Engineer: The target is a DUF192 domain-containing protein from Sphingomonadales.

Target sequence: MKSILGPVLLSLMATGLAAGGCTPSAEQPKAAASETTATRHPVSGLAIVPVTLTIDGKTHEIAAEYAGTPQERARGLMFRTELGADEGMIFDFSTTDSQPSRQGFWMKNTVIPLDIIFVKVDGTIDTIGANAEPYSLESVRSTGPVMYVLELAGGRAAELGLEAGDKVTFTAPAG

Starting minibinder: SPFPFLYNFEKIFKFFQKVYPGMFDDIDVDSLSDEEEDEIMKEMYEEFEKNPELWDKYFAFLSQ

Structure prediction before any mutation:
């Protein structure tokens, strides 16, 4: 086994660019932090964001992969064999859609059962497709127009007591 | 070939009307039952399977 070079460390370039004289309290820092420091899922490469579920005033956090592009949303959780109890995927349609619309899912090439949680633009749950059957081509649909979808391991919504009308909130990762 | 896990029926339907003028001309989208949408969705999916190159065009259509 040959290990000629260790890991390449990225050199920090601390370059301050001063903006011209500004009004009081104005600050224009250029953060050196990059998107490469964001947590990414090892299988999908997607950013992981916290999603907060509010159920009767009590909160619960999900570590969710963020699917923002049409390709990411279409791929979803296909071929995934594991999803932890506090893990999920959040599908964000606001990246391409100016208005919410009715969404459908099917379980093609999806090998684990999922709870499919349809979320309105205001963050309230429209409906829950509980325990969607693996490999099913039967569509799971929102009742009304939605802007987001959250997927959890099948049965998890029932364990948490999650229902239509409950709140789902998150912040999209920096672009 | 990529297969959508998540779909928007209205957007796929509009895409098909653009790519295949005349297909589904007799369909009133606003009056469809869930079962009718499922049948139409299966037909559109079959066309994607016959013509996998349509997926790239569809994703481009979604990004406009």
């Amino acid at each position: 086994m040959k290990s000629i070079l260790g890991p390449v460390l990225l050199s920090l370039m601390a370059t301050g660019l001063a903006a011209g004289g500004c009004t009081p309290s104005a600050e224009q820092p250029k953060a050196a932090a990059s998107e490469t420091t964001a947590t990414r899922h090892p299988v999908s490469g997607l950013a992981i964001v916290p999603v907060t579920l509010t159920i009767d005033g009590k909160t619960h956090e999900i570590a969710a992969e963020y699917a923002g592009t049409p390709q990411e949303r279409a791929r979803g959780l296909m071929f995934r064999t594991e999803l932890g109890a506090d893990e999920g995927m959040i599908f964000d349609f606001s990246t391409t859609d100016s208005q919410p619309s009715r969404q459908g899912f099917w379980m093609k090439n999806t090998v684990i059962p999922l709870d499919i949680i349809f979320v309105k633009v205001d963050g309230t749950i429209d409906t829950i497709g509980a325990n969607a059957e693996p490999y099913s081509l039967e569509s799971v649909r929102s009742t009304g127009p939605v802007m987001y979808v959250l997927e959890l391991a099948g049965g998890r919504a029932a364990e948490l007591g999650l229902e239509a009308g409950d709140k789902v909130t998150f912040t999209a990762p920096a672009g | 070939s990529p297969f959508p896990f998540l779909y928007n029926f209205e957007k796929i339907f509009k895409f098909f009307q653009k790519v295949y003028p005349g297909m589904f001309d007799d369909i009133d989208v606003d009056s469809l039952s869930d079962e009718e949408e499922d049948e139409i969705m299966k037909e559109m999916y079959e066309e994607f399977e016959k013509n996998p190159e349509l997926w790239d065009k569809y994703f481009a259509f979604l990004s406009q």

Analyst: Every structure and binding effect we discuss is a computed prediction, not a measurement.

Engineer: The first round makes F3Y and P4R in the binder's N-terminal loop. What happens?

Analyst: Predicted binding is far stronger, and this becomes the parent. The start has no reliable placement on the target. Now Y3 hydrogen-bonds to target Q71 and rests against A74 and R75. R4 forms a salt bridge with target E151, hydrogen-bonds to the backbones of A74 and W106, and lies against M78 and F105. These polar anchors plausibly fix the pose, though the swaps share the credit.

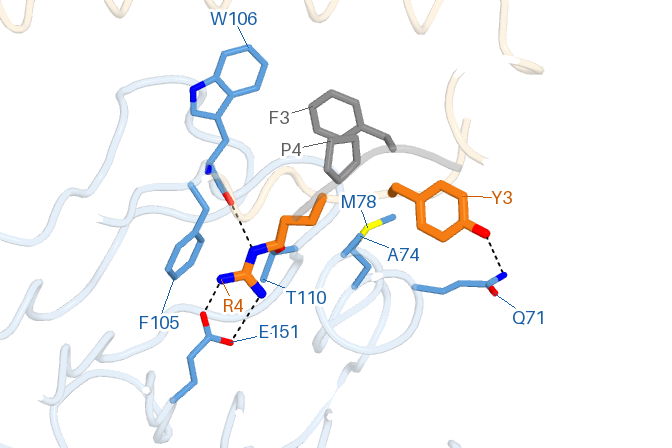
P4R and F3Y near target Q71, A74, W106 and E151, with old side chains gray, new ones orange and target residues blue. Throughout, dashed lines are the polar contacts of just the one model drawn; the text counts only contacts that most of the models share.

Engineer: What about D38E in helix 2, with F59L and S63G in helix 3?

Analyst: Computed binding goes down sharply. Binder D38 has a salt bridge to target R141. The longer E38 keeps a hydrogen bond to S139 but loses that bridge and sits near the negative E138. L59 still meets target P70, Q71 and A74, and position 63 remains peripheral. The poorer charge pairing may contribute.

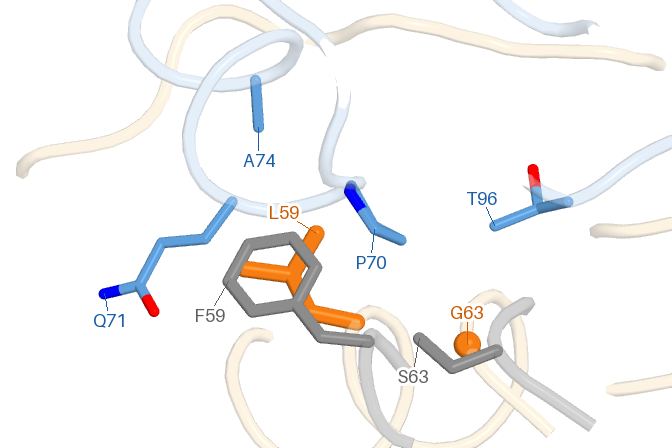
F59L and S63G beside target P70, Q71, A74 and T96.

Engineer: Next come F5M in the N-terminal loop and Y45E in helix 2.

Analyst: The design ranks far worse and cannot be placed reliably. In the parent, F5 shares a backbone hydrogen bond with target W106, while Y45 leans on W106 and K108. Two aromatic rings leave this area together, so either loss could matter.

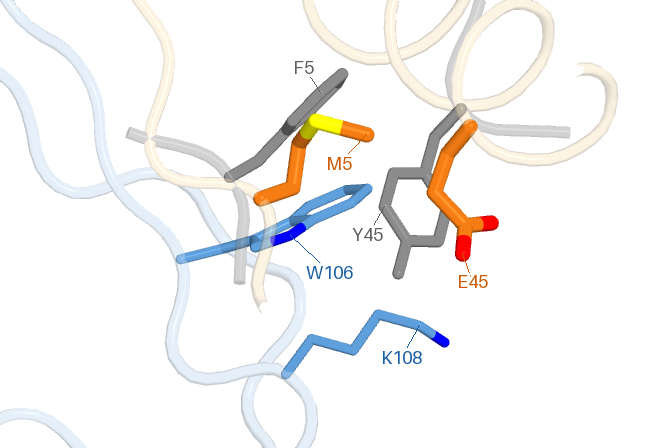
F5M and Y45E with target W106 and K108.

Engineer: And D34S in helix 2, together with F59T?

Analyst: The modelled interaction gets much weaker, again with no dependable pose. Binder D34 normally pairs with target R102 and touches R141, while F59 covers P70, Q71 and A74. Serine lacks the charge and threonine the broad surface, so two separate holds are probably compromised.

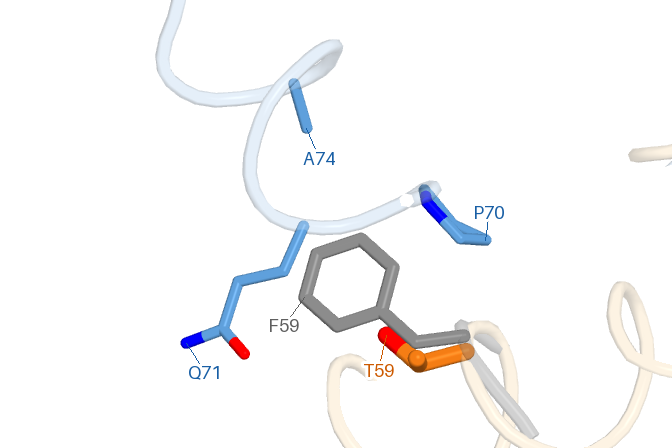
F59T laid onto the earlier design's pose, near target P70, Q71 and A74.

Engineer: How does E37W in helix 2 fare alongside S63G?

Analyst: It ranks worse. Binder E37 gives up its salt bridge to target R141, and the tryptophan finds no lasting partner. G63 only grazes the target, as serine does. Contacts also shuffle around binder residues 4 to 9, so the lost bridge need not be the cause.

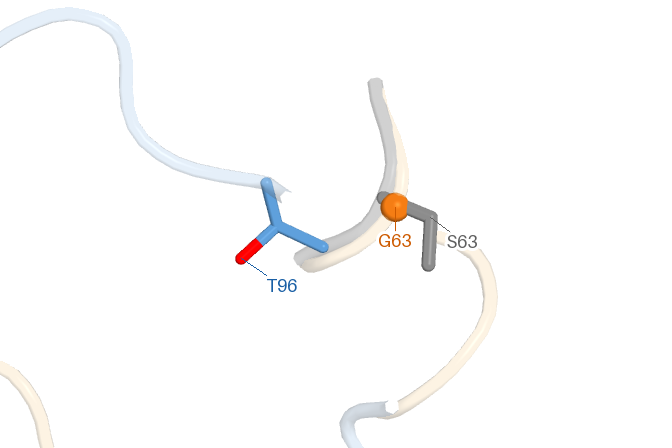
S63G near target T96, with the old binder laid onto the new pose.

Engineer: Suppose valine goes in twice, as F5V and D38V.

Analyst: Predicted binding is much weaker, and the pose moves. V5 lacks the backbone hydrogen bond to target W106. V38 has no carboxylate to engage target S139 and R141 and merely brushes them, suggesting that a nonpolar group is a poor match for that patch.

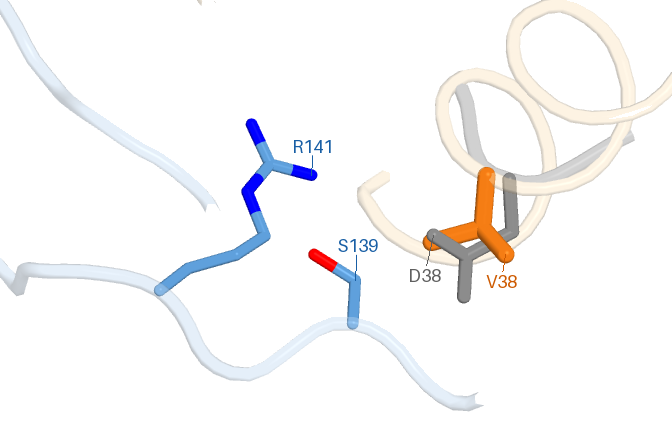
D38V by target S139 and R141, with the old binder laid onto the new pose.

Engineer: This round combines Y3E, Y45W and F59N.

Analyst: Computed binding falls steeply, and no trustworthy pose emerges. The parent's Y3 and F59 both lie on the target helix carrying Q71 and A74, and their polar replacements offer less surface. W45 also puts a larger ring where tyrosine meets target W106 and K108. The three effects cannot be separated.

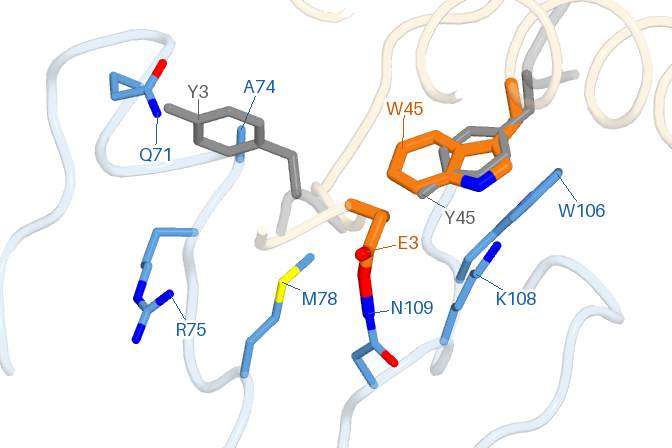
Y3E and Y45W among target Q71, A74, R75, W106 and K108.

Engineer: What if only helix 3 changes, through F59M and L62E?

Analyst: That ranks far worse, with the placement uncertain. Binder F59 and L62 both sit against target P70. A flexible methionine and a charged glutamate probably cover that nonpolar ring less well.

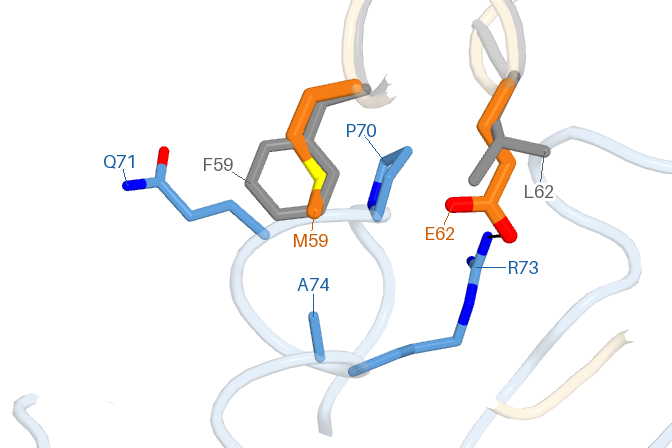
F59M and L62E near target P70, Q71, R73 and A74.

Engineer: What does E37Q do alone?

Analyst: Predicted binding is essentially unchanged, so the parent stays. The neutral amide loses the salt bridge to target R141 and hardly reaches it. That bridge appears dispensable, perhaps because binder D38 also pairs with R141. It also suggests that the E37W round suffers from something beyond lost charge.

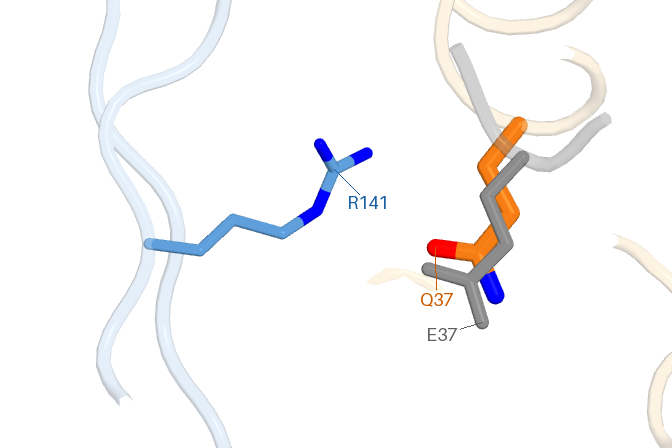
E37Q beside target R141.

Engineer: And L6V, in the binder's short strand?

Analyst: The modelled interaction gets stronger, making this the new parent. Valine keeps leucine's contacts with target R73, F93 and F105 but drops F91, and binder R4 loses touch with F105. Those losses don't explain the gain. One possibility is that valine, branched close to the backbone, favors the strand shape.

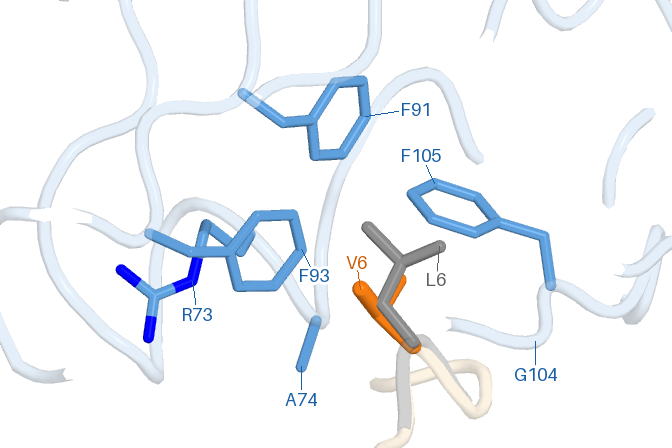
L6V among target R73, F91, F93 and F105.

Engineer: On that parent, what comes of R4L with F59M?

Analyst: Computed binding goes down a long way. L4 keeps a hydrogen bond to target W106, but the E151 salt bridge and the A74 backbone bond disappear. M59 still reaches target P70 and Q71 but misses A74, and binder Y3 shifts toward M78 and F79. Leucine cannot replace arginine's charge, although both swaps may hurt.

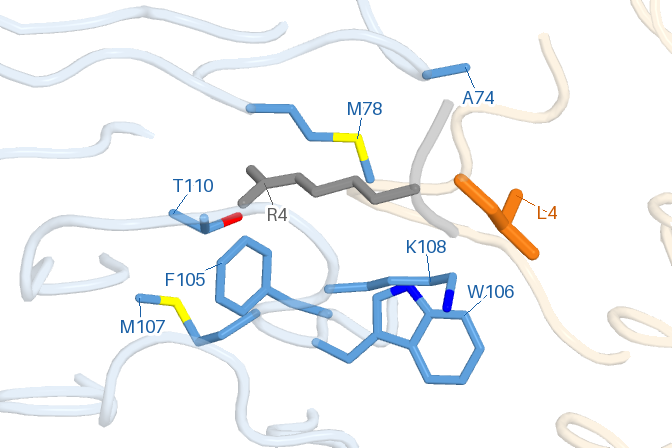
R4L near target A74, M78, F105 and W106.

Engineer: Now take P2H in the N-terminal loop, with E37Q and Y45E.

Analyst: Predicted binding is stronger, and all three carry forward into the new parent. E45 preserves tyrosine's contacts with target W106 and K108 and adds a salt bridge to K108. H2, like proline, only skims target R75 and M78, and Q37 again gives up the R141 bridge. The new charge pair is the likeliest explanation, though it isn't isolated.

Engineer: Y45E also appears in the earlier round with F5M.

Analyst: Yes, which shifts suspicion for that drop toward F5M, although the parents differ.

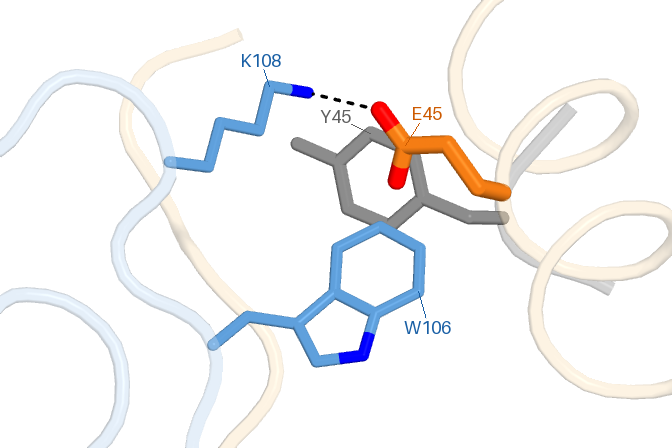
Y45E with target W106 and K108.

Engineer: Then what about F5M paired with the loop swap D26G?

Analyst: The design ranks far worse. M5 still touches target W106 but loses the backbone hydrogen bond. Position 26 makes no consistent target contact either way, though glycine could loosen the binder. Phenylalanine may help align the backbone at position 5, which fits the earlier methionine and valine rounds.

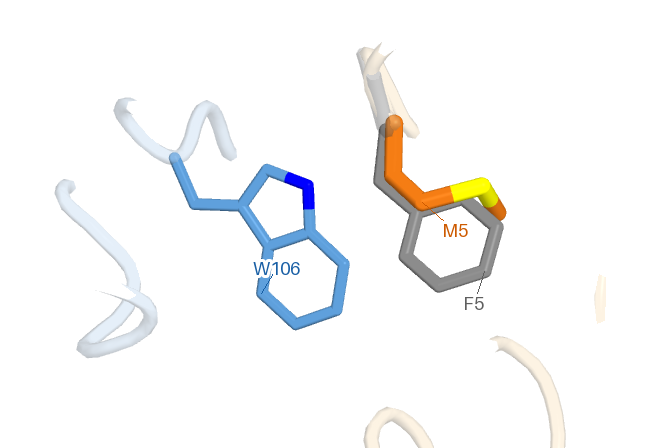
F5M beside target W106.

Engineer: How about S1E at the N-terminus and E10P in helix 1?

Analyst: The modelled interaction weakens. Binder S1 has a hydrogen bond involving backbone with target N109, which E1 loses. Position 10 has no regular target partner, but proline could disturb the helix just after the binder's strand. Either might be responsible.

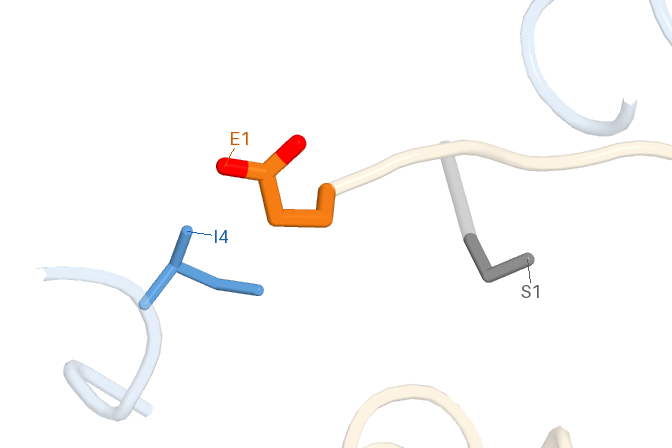
S1E with target I4, the old binder laid onto the new pose.

Engineer: Next are R4K and, in helix 2, M41F.

Analyst: Predicted binding is far weaker. K4 retains target A74 and M78, but loses the E151 salt bridge and the bond to W106's backbone. F41 presses against target W106, while binder F5 loses its hold there. Lysine probably cannot match arginine's reach and multiple hydrogen-bond donors, and the new ring may also crowd F5.

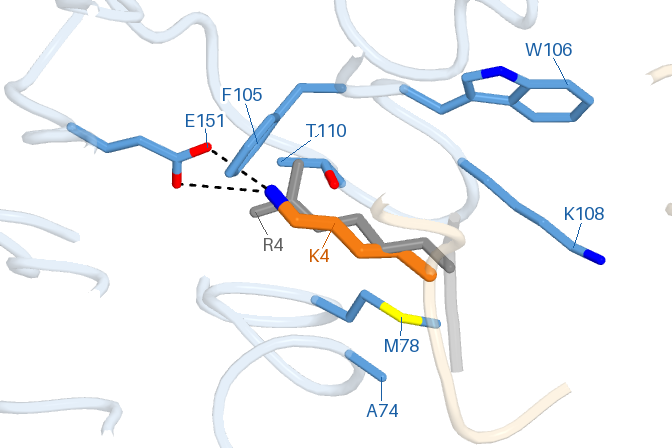
R4K among target A74, M78, W106 and E151.

Engineer: What do two histidines do, E45H and F59H?

Analyst: Computed binding drops heavily. H45 stays against target W106, but its link to K108 changes from a salt bridge to a hydrogen bond. H59 meets target P70 and Q71 without reaching A74. Histidine seems to supply neither the negative charge useful at one site nor the nonpolar face useful at the other.

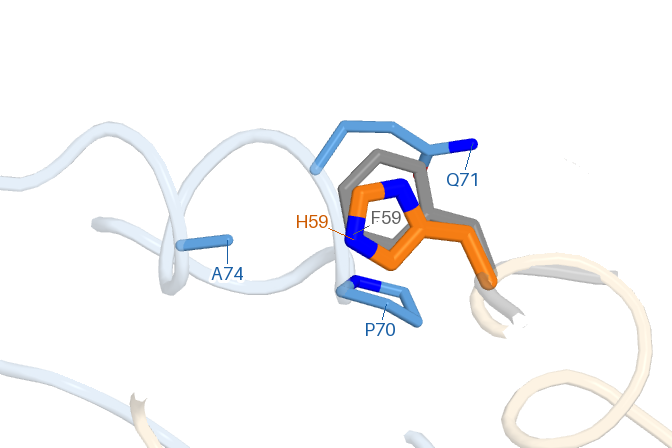
F59H near target P70, Q71 and A74.

Engineer: And M41L by itself?

Analyst: It ranks worse. Methionine only brushes target W106, and leucine is similarly marginal, also skimming S139 and R141. Binder Y7 stops nestling against target S139. These small changes explain little, though the branched side chain might disturb its neighbors.

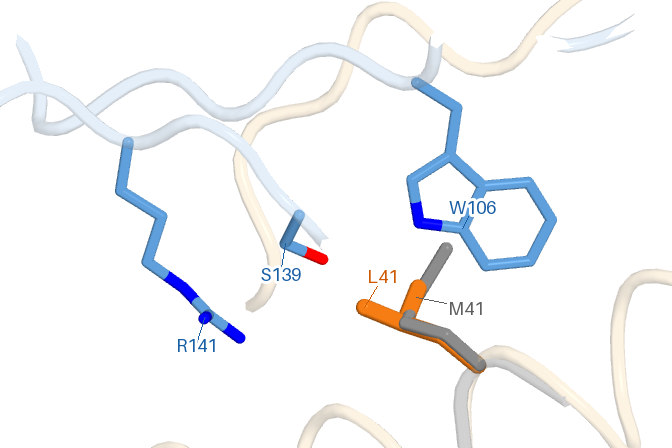
M41L near target W106, S139 and R141, with the old binder laid onto the new pose.

Engineer: What follows from Y3F, R4M and F59I?

Analyst: The modelled interaction gets far weaker. Without the hydroxyl, F3 loses the hydrogen bond to target Q71 and makes only glancing contacts. M4 keeps just the backbone bond to target A74, and I59 no longer reaches A74. The polar anchors introduced in the first round are gone, which probably accounts for much of the drop.

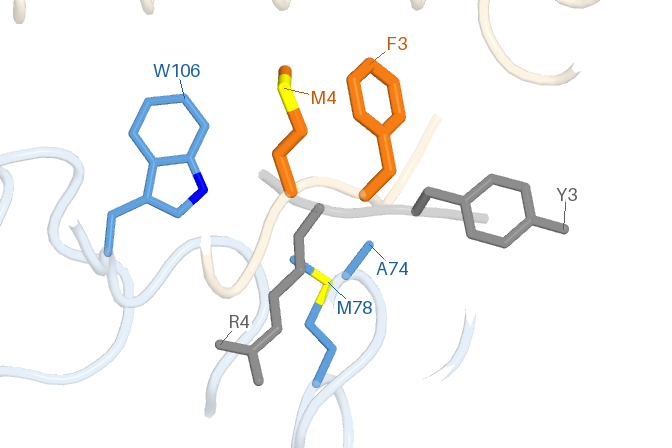
R4M and Y3F near target A74, M78 and W106, with the old binder laid onto the new pose.

Engineer: Which design is best overall?

Analyst: The parent carrying P2H, F3Y, P4R, L6V, E37Q and Y45E. It ranks far better than the start, and its predicted interface is confident.

Its sequence is: SHYRFVYNFEKIFKFFQKVYPGMFDDIDVDSLSDEEQDEIMKEMEEEFEKNPELWDKYFAFLSQ

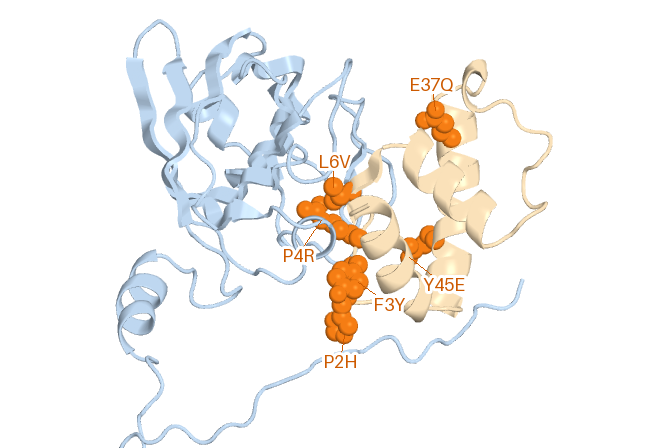
The whole final complex, with the target pale blue, the binder pale orange and side chains that differ from the start as orange spheres.

Engineer: So what does this target want from a binder?

Analyst: The predictions favor an extended N-terminal segment anchored by tyrosine at 3, bonding to target Q71, and arginine at 4, reaching target E151 and the W106 backbone. Phenylalanine suits position 5, beside target W106, and valine beats leucine at 6, against target R73, F93 and F105. Binder Y7 pairs its backbone with target G104, while binder N8 bonds to S101 and K11 to D97, though none of those three is varied.

On helix 2, they favor acids facing the target's positive residues: D34 at R102, D38 at R141, and E45 and the unvaried E49 at K108. Position 37 can do without its charge, and methionine is preferred at 41. On helix 3, F59 and L62 provide nonpolar cover around target P70.

The predictions argue against replacing binder R4, even with lysine, lengthening or neutralizing D38, or giving up the phenylalanines at 5 and 59. Those warnings all come from combined swaps, so they describe recurring patterns and leave each residue's own share uncertain.